Nanobody binding to a bifunctional adenosylcobalamin biosynthesis protein

A leucine on a loop of the target is the most distinctive residue of this site, with side chains from a nanobody's framework, CDR2 and CDR3 gathered around it. The target is a bifunctional adenosylcobalamin biosynthesis protein from Betaproteobacteria, or possibly one domain of it. All structures and outcomes described here are computed, and none is measured.

Target sequence: MHELILGGGKSGKSRCAELRAKDWLQVSGQRALLIATATPGDDEMRERIARHREQRALHVPDLQTLEVSDDLPAALREWCAPQRLVIVDCLTVWLTQRLMPMVGPRLDEPTWLQQQADLCDALRNAMGPVVLVSNEIGMGVAPLGSEVRRYLDALGTLHQLVATFCERVTLMVAGIEMKVKE

Starting nanobody: QVQLQESGGGLVQAGESLRLSCAASGGTFGILAMGWFRQAPGKEREFVASIIVRNRRTYAMDFVKGRFTISRDNSKNTLYLQMNSLKPEDTAVYYCAALDLDYLNAAGENYLYWGQGTQVTVSS

The predicted pose of the binder on its target:
Amino acid sequence: MHELILGGGKSGKSRCAELRAKDWLQVSGQRALLIATATPGDDEMRERIARHREQRALHVPDLQTLEVSDDLPAALREWCAPQRLVIVDCLTVWLTQRLMPMVGPRLDEPTWLQQQADLCDALRNAMGPVVLVSNEIGMGVAPLGSEVRRYLDALGTLHQLVATFCERVTLMVAGIEMKVKE
Amino acid sequence: QVQLQESGGGLVQAGESLRLSCAASGGTFGILAMGWFRQAPGKEREFVASIIVRNRRTYAMDFVKGRFTISRDNSKNTLYLQMNSLKPEDTAVYYCAALDLDYLNAAGENYLYWGQGTQVTVSS
Repeated sequence: MHELILGGGKSGKSRCAELRAKDWLQVSGQRALLIATATPGDDEMRERIARHREQRALHVPDLQTLEVSDDLPAALREWCAPQRLVIVDCLTVWLTQRLMPMVGPRLDEPTWLQQQADLCDALRNAMGPVVLVSNEIGMGVAPLGSEVRRYLDALGTLHQLVATFCERVTLMVAGIEMKVKE
Repeated sequence: QVQLQESGGGLVQAGESLRLSCAASGGTFGILAMGWFRQAPGKEREFVASIIVRNRRTYAMDFVKGRFTISRDNSKNTLYLQMNSLKPEDTAVYYCAALDLDYLNAAGENYLYWGQGTQVTVSS
């Protein structure tokens, strides 16, 4: 059983995923792993990442963390298991690293489509539950030009594809769960 | 929230140059892109150029390509628009904007933060 959790900043989407892990860990023998796709890049990002790590350690001490910067599908194949809940936090950063990398060109479209398909395949074949966190996409037209529009369109397409493998889709609004699919 | 403040506008002659600045303050972590818009009297606000914050890649509309250059100083959180070979049709109020992936408006759209604008006037 997979879940996609969407929301904006301060919506509570990461906390919602952490609460899923906390509930999961109440059963003896169950484990939880958070795959952090965020990498430290600048001082503000570093500070935000540090705050999230501190909050996770306080609220869900048995939630382990693994940083993944490039091959998210491979990480899912390796770590998904019947007794392990895996959280991906978040799809937005993973996509940004593909389409807006710090160095070098963005992935060409065939390579991106293959990586997108690899993620879908990993979710389809996962032996355990995955909770995916991402930013809610509200914009139909991006006013800041074609590169931003392409990125937002790709994120929306990714969400649509990932949602087909999720039994549950949750939108976080002001810390409140709204069930979009169940 | 992000606050944007433009400066550097003014009156210039056709063919001259100006550099606009936009200082960003507040929590800027979620900003995907920043850009410039302009609005001439009686016309709709139009997109001019943008920059992706993470990798500094830029896009500019054809009507300013080759004349305007957008850039950003990450250490100062400042966006620039270098405007060369100015024409009278470039006369407008220029607005800085930032797209925040972490903030949505009431219609569920990603929120654009806007500055107050700076006037650019190009005389013949």

Numbering is sequential along each chain. The leucine is target L144. At the outset, CDR1 meets the target helix bearing E44 and R48, CDR2 reaches target M100, and CDR3 lies against target G9 and N135. Each design alters the binder and is compared with the baseline, the best design so far.

1. The first design changes L to N at position 32 (CDR1), Y to G at 59 (CDR2) and E to I at 109 (CDR3). Predicted binding is greatly reduced. The original side chains rest on target M100 and Y151, G145, and G138, respectively. Lost packing may matter, but no reliable complex emerges to show which change is responsible.

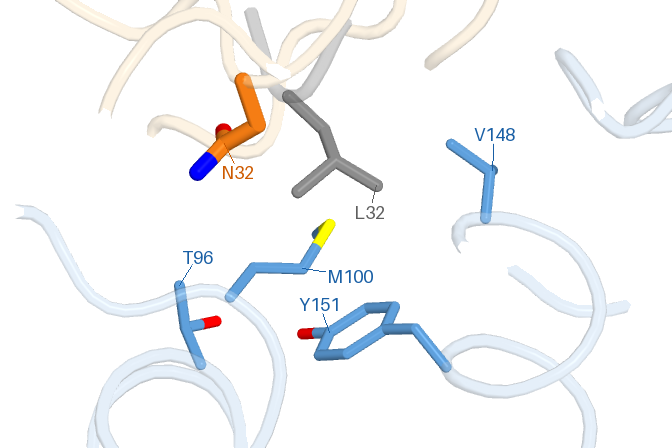
L to N at 32 near target M100 and Y151, with the old side chain gray, the new one orange and target residues blue. Here and below, any dashes link polar atoms that lie close in one sampled model; a bond that most other predictions lack is treated as absent in the text.

2. With L to F at position 104 and N to Y at 110, both in CDR3, predicted binding is essentially unchanged. Both original residues only graze the target. F104 now lies against target G7, G8 and E136, and Y110 against I137 and G138. The added contact brings no evident benefit, and the baseline stays.

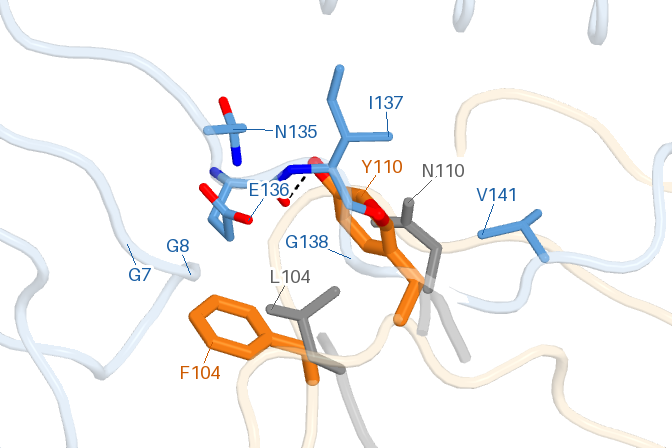
L to F at 104 and N to Y at 110 near target G7, G8 and E136 to G138.

3. Changing S to Y at position 50 and Y to Q at 59, in CDR2, gives a predicted loss. Y50 gives up serine's hydrogen bond to the target L144 backbone for one to the E147 backbone, while Q59 trades packing on target G145 for a bond to S146. Binder R57 loses its bond to target G104 and sits near R106, so repulsion between like charges may contribute.

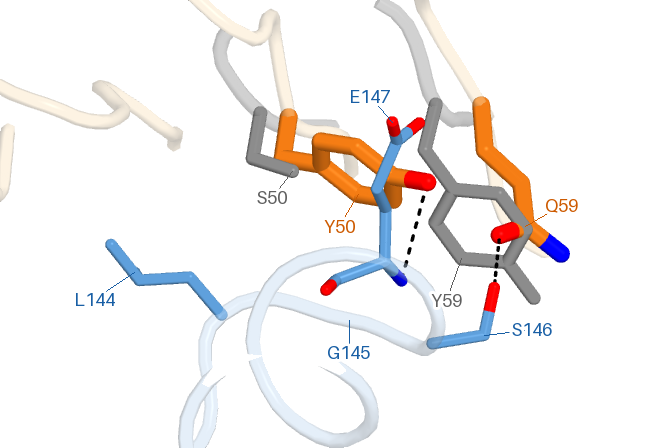
S to Y at 50 and Y to Q at 59 beside target L144 to E147.

4. R to E at position 54 (CDR2), with L to S at 104 and N to Q at 110, is predicted to bind far worse. Binder R54 lies across target T96, M100 and M102 and hydrogen bonds to the M100 backbone, whereas the other two barely reach the target. Glutamate is shorter and oppositely charged, a plausible cause, though the variant has no dependable pose.

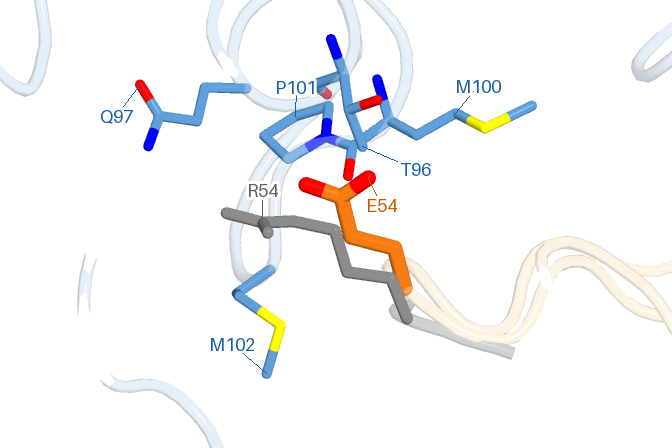
R to E at 54, laid onto the baseline pose, near target T96, M100 and M102.

5. G to A at position 26 (CDR1) and Y to H at 59 leave predicted binding about level. Position 26 makes no lasting contact either way, and histidine covers target G145 as tyrosine does. A smaller ring appears tolerable, but the pair is not kept.

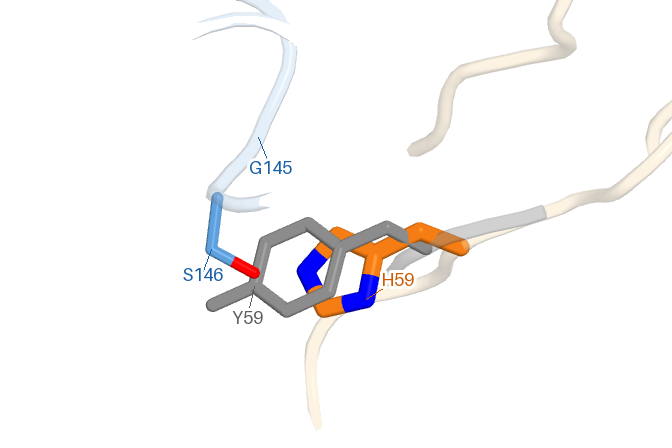
Y to H at 59 beside target G145 and S146.

6. Three CDR3 changes, L to V at position 99, D to N at 102 and G to K at 108, make predicted binding much weaker. In the baseline, binder L99 touches target L144, binder G108 skims target G138 and M139, and binder D102 forms a salt bridge with target R48. Neutral asparagine cannot keep that charge pairing, but with no credible pose, any of the three could be responsible.

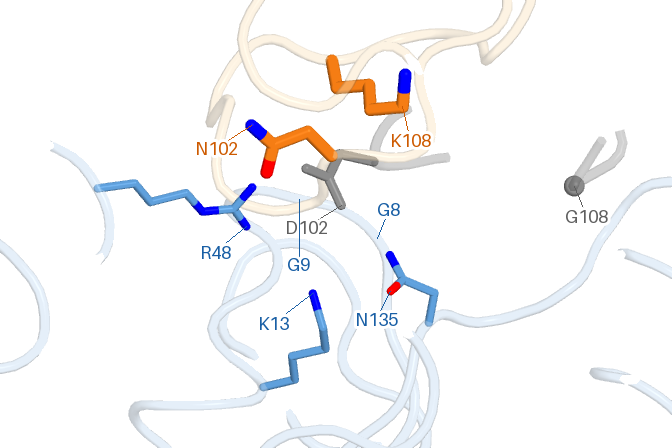
D to N at 102 and G to K at 108, laid onto the baseline pose, with target G9, R48 and N135.

7. R to F at position 54 and N to E at 55, in CDR2, bring a large predicted loss. Phenylalanine cannot donate a side-chain hydrogen bond as arginine can, and glutamate puts a charge where N55 brushes the nonpolar target M100, P101 and M102. Both explanations are tentative, since the model cannot place the binder with confidence.

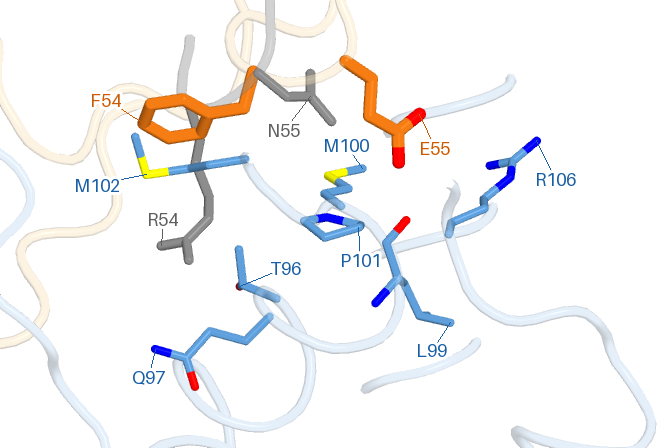
R to F at 54 and N to E at 55 near target M100, P101 and M102.

8. For R to Y at position 54 with N to W at 110, predicted binding is again far weaker. Tyrosine can donate a hydrogen bond, but its rigid ring may not follow arginine's path to target M100. The pose is unresolved, and the bulky tryptophan could also interfere.

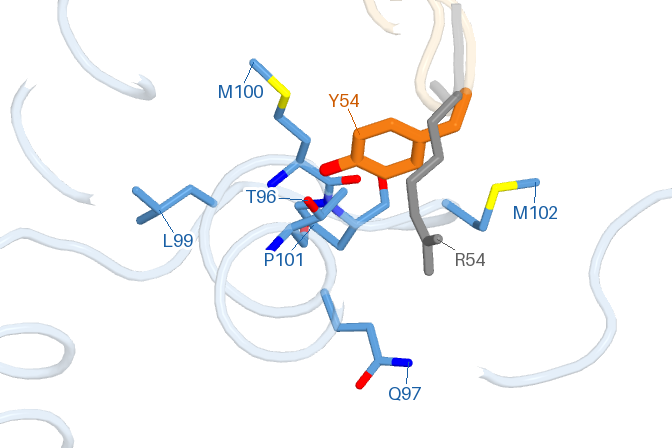
R to Y at 54, laid onto the baseline pose, near target T96, M100 and M102.

9. R to V at position 54, N to V at 55 and L to V at 112 (CDR3) sharply reduce predicted binding. Valine lacks both arginine's reach across target M100 and leucine's reach toward target L144. Either shortening could matter, and no trustworthy pose distinguishes them.

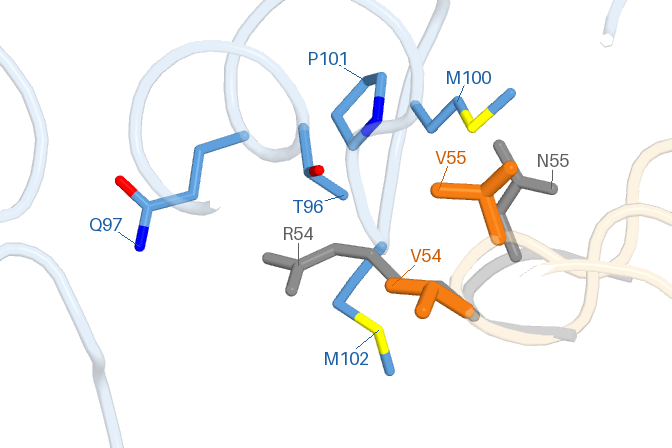
R to V at 54 and N to V at 55, laid onto the baseline pose, near target M100 to M102.

10. R to Y at position 54, now with L to R at 104 and N to F at 110, is predicted to bind much worse. Again no convincing complex forms. The recurring loss suggests that arginine's contacts around target M100 matter, although position 54 is never changed alone.

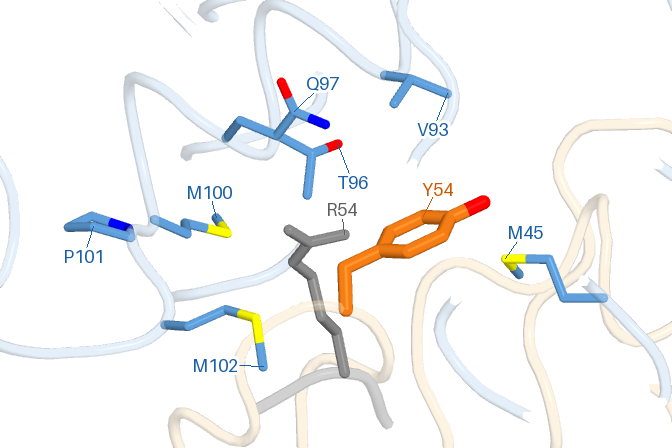
R to Y at 54 near target T96, Q97, M100 and M102.

11. R to Y at position 57 (CDR2), Y to S at 59 and Y to Q at 111 (CDR3) improve predicted binding. The pose shifts. Where binder R57 bonds to the target G104 backbone, Y57 bonds to the R106 backbone and rests against R106 and E147. S59 stays on target G145 and adds hydrogen bonds to S146 and the E147 backbone, while Q111 makes only light contact. Removing a positive charge near target R106 and fitting a small hydroxyl against the helix may both help. All three changes enter the baseline.

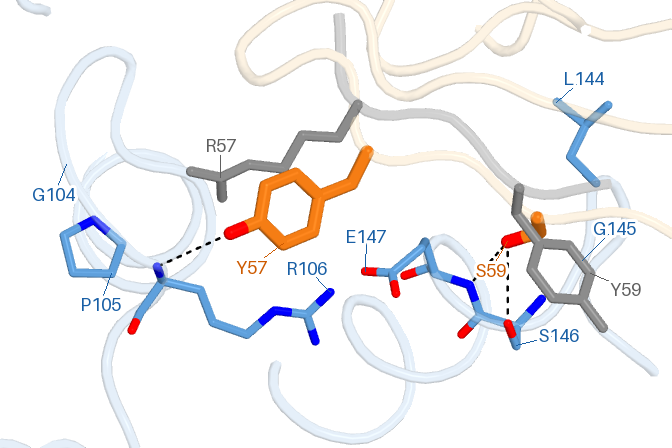
R to Y at 57 and Y to S at 59 with target R106, G145, S146 and E147.

12. Predicted binding is weaker with R to P at position 54 and S to D at 59. Proline touches only target T96, giving up Q97, M100 and M102. D59 still bonds to target S146 but loses G145 and the E147 backbone, and binder Y57 loses its bond to target R106. Thinner contact along CDR2 probably accounts for the decline.

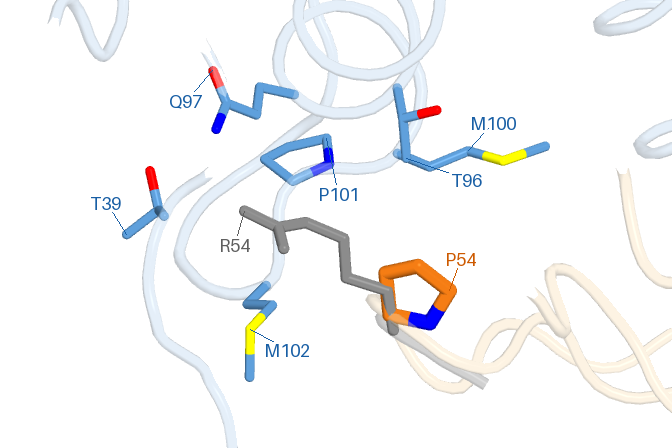
R to P at 54 near target T96, Q97, M100 and M102.

13. Y to N at position 103 and A to S at 107, in CDR3, yield a predicted gain. Position 103 has no persistent contact before or after. Alanine only grazes target M139, whereas serine hydrogen bonds to its backbone. That bond is a plausible explanation, though the changes are not separated, and both are carried forward.

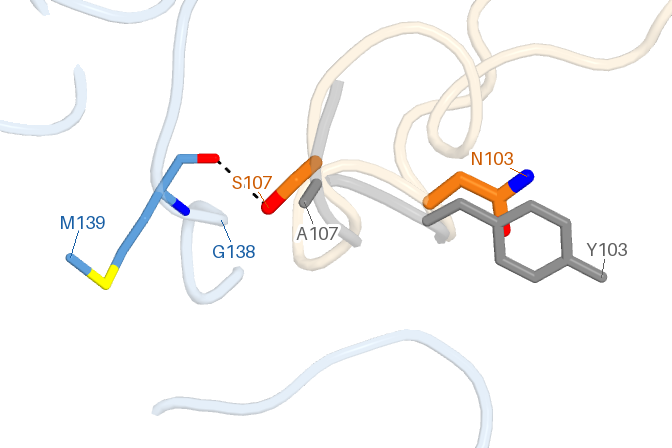
Y to N at 103 and A to S at 107 with target G138 and M139.

14. With F to S at position 29 and G to S at 30, in CDR1, predicted binding is stronger. Binder F29 leans on target E44, M45 and R48, and G30 makes no steady contact. Both serines hydrogen bond to target R48, and S29 still touches E44 and M45. Binder T28 also gains a bond to target E44, and binder G108 one to target M139. Small polar groups seem to suit this charged helix, and the pair joins the baseline.

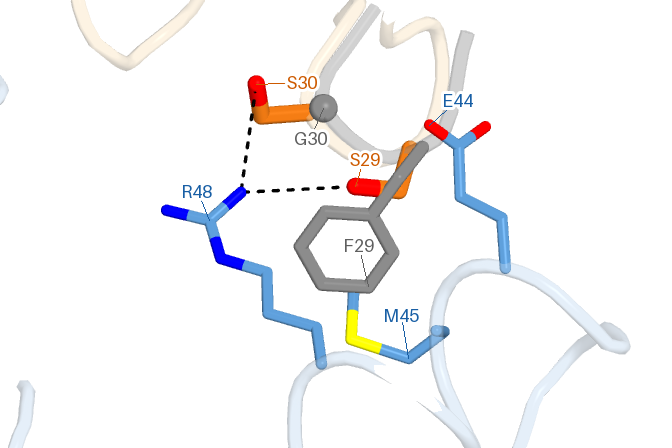
F to S at 29 and G to S at 30 against target E44, M45 and R48.

15. G to N at position 35 (CDR1) and D to Y at 102 reduce predicted binding. Y102 keeps the backbone bond to target G9 and lies against R48, but the salt bridge is gone. Position 35 loses its faint contact with target L144, and binder S50 loses its hold on that leucine too. Either the missing charge or the disturbance around L144 could be responsible.

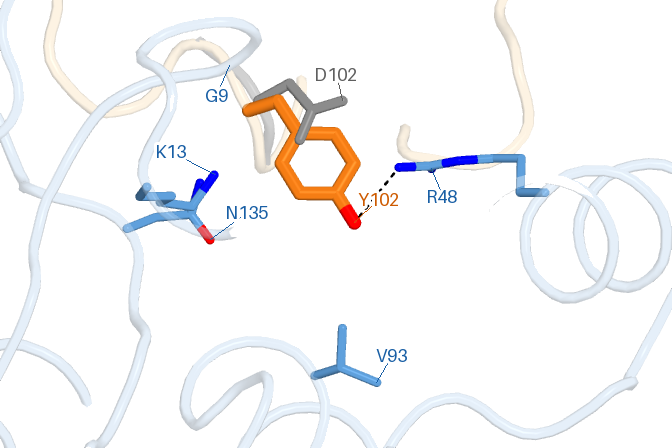
D to Y at 102 near target G9, R48 and N135.

16. G to A at position 35 with L to R at 104 causes a large predicted loss. In this baseline, binder L104 sits against target L152 and makes a backbone hydrogen bond with G138. Arginine would bring charge to a nonpolar contact, and alanine might crowd target L144, but the pose is too uncertain to confirm either.

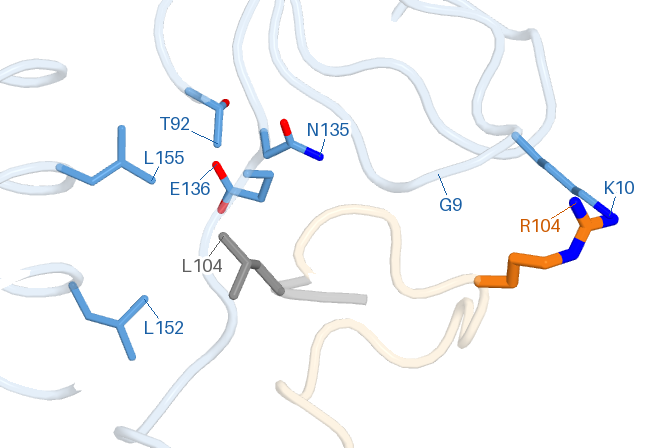
L to R at 104, laid onto the baseline pose, near target E136, L152 and L155.

17. L to I at position 32 and Y to P at 57 are predicted to bind worse. Isoleucine keeps leucine's contacts with target M100 and Y151. Proline loses tyrosine's contacts with target R106 and E147, and neighbouring CDR2 contacts with Q97, M100 and S146 also lapse. This points toward the proline, without isolating it.

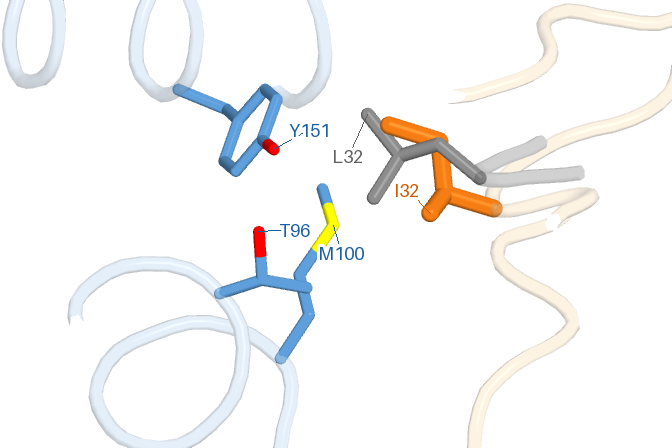
L to I at 32 near target T96, M100 and Y151.

Design 14 is the best overall. It accumulates the changes of designs 11, 13 and 14, has a confidently modelled interface, and is predicted to bind far better than the start.

Final nanobody: QVQLQESGGGLVQAGESLRLSCAASGGTSSILAMGWFRQAPGKEREFVASIIVRNRYTSAMDFVKGRFTISRDNSKNTLYLQMNSLKPEDTAVYYCAALDLDNLNASGENQLYWGQGTQVTVSS

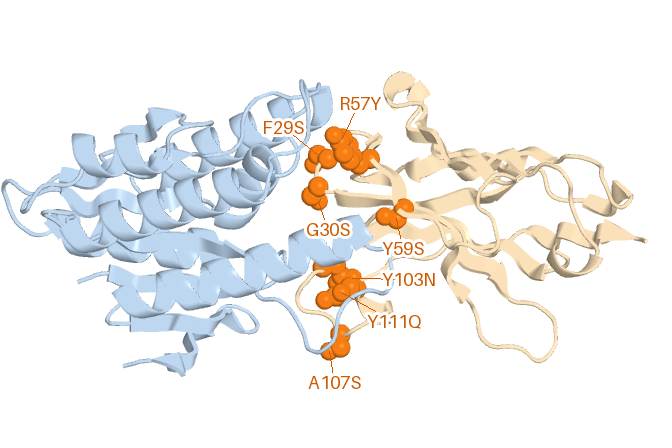
The final complex, with the target pale blue, the binder pale orange and side chains that differ from the start as orange spheres.

The predictions favor a binder that surrounds target P143 and L144 with aromatic F37 and F47, while a small S50 bonds to the L144 backbone. They favor a long arginine at 54 across target M100, leucine at 32 against M100 and Y151, and leucine at 104 against L152. Target R48 is best served by an acidic side chain at 102 and small hydroxyls at 29 and 30. Tyrosine at 57 suits target R106 and E147, and serines at 59 and 107 suit the exposed backbone at S146 and M139.

The predictions disfavor replacing R54, neutralizing D102, enlarging G35 or S50, placing arginine at 104, and putting proline at 54 or 57. Because every design combines changes, these preferences are inferences about individual positions.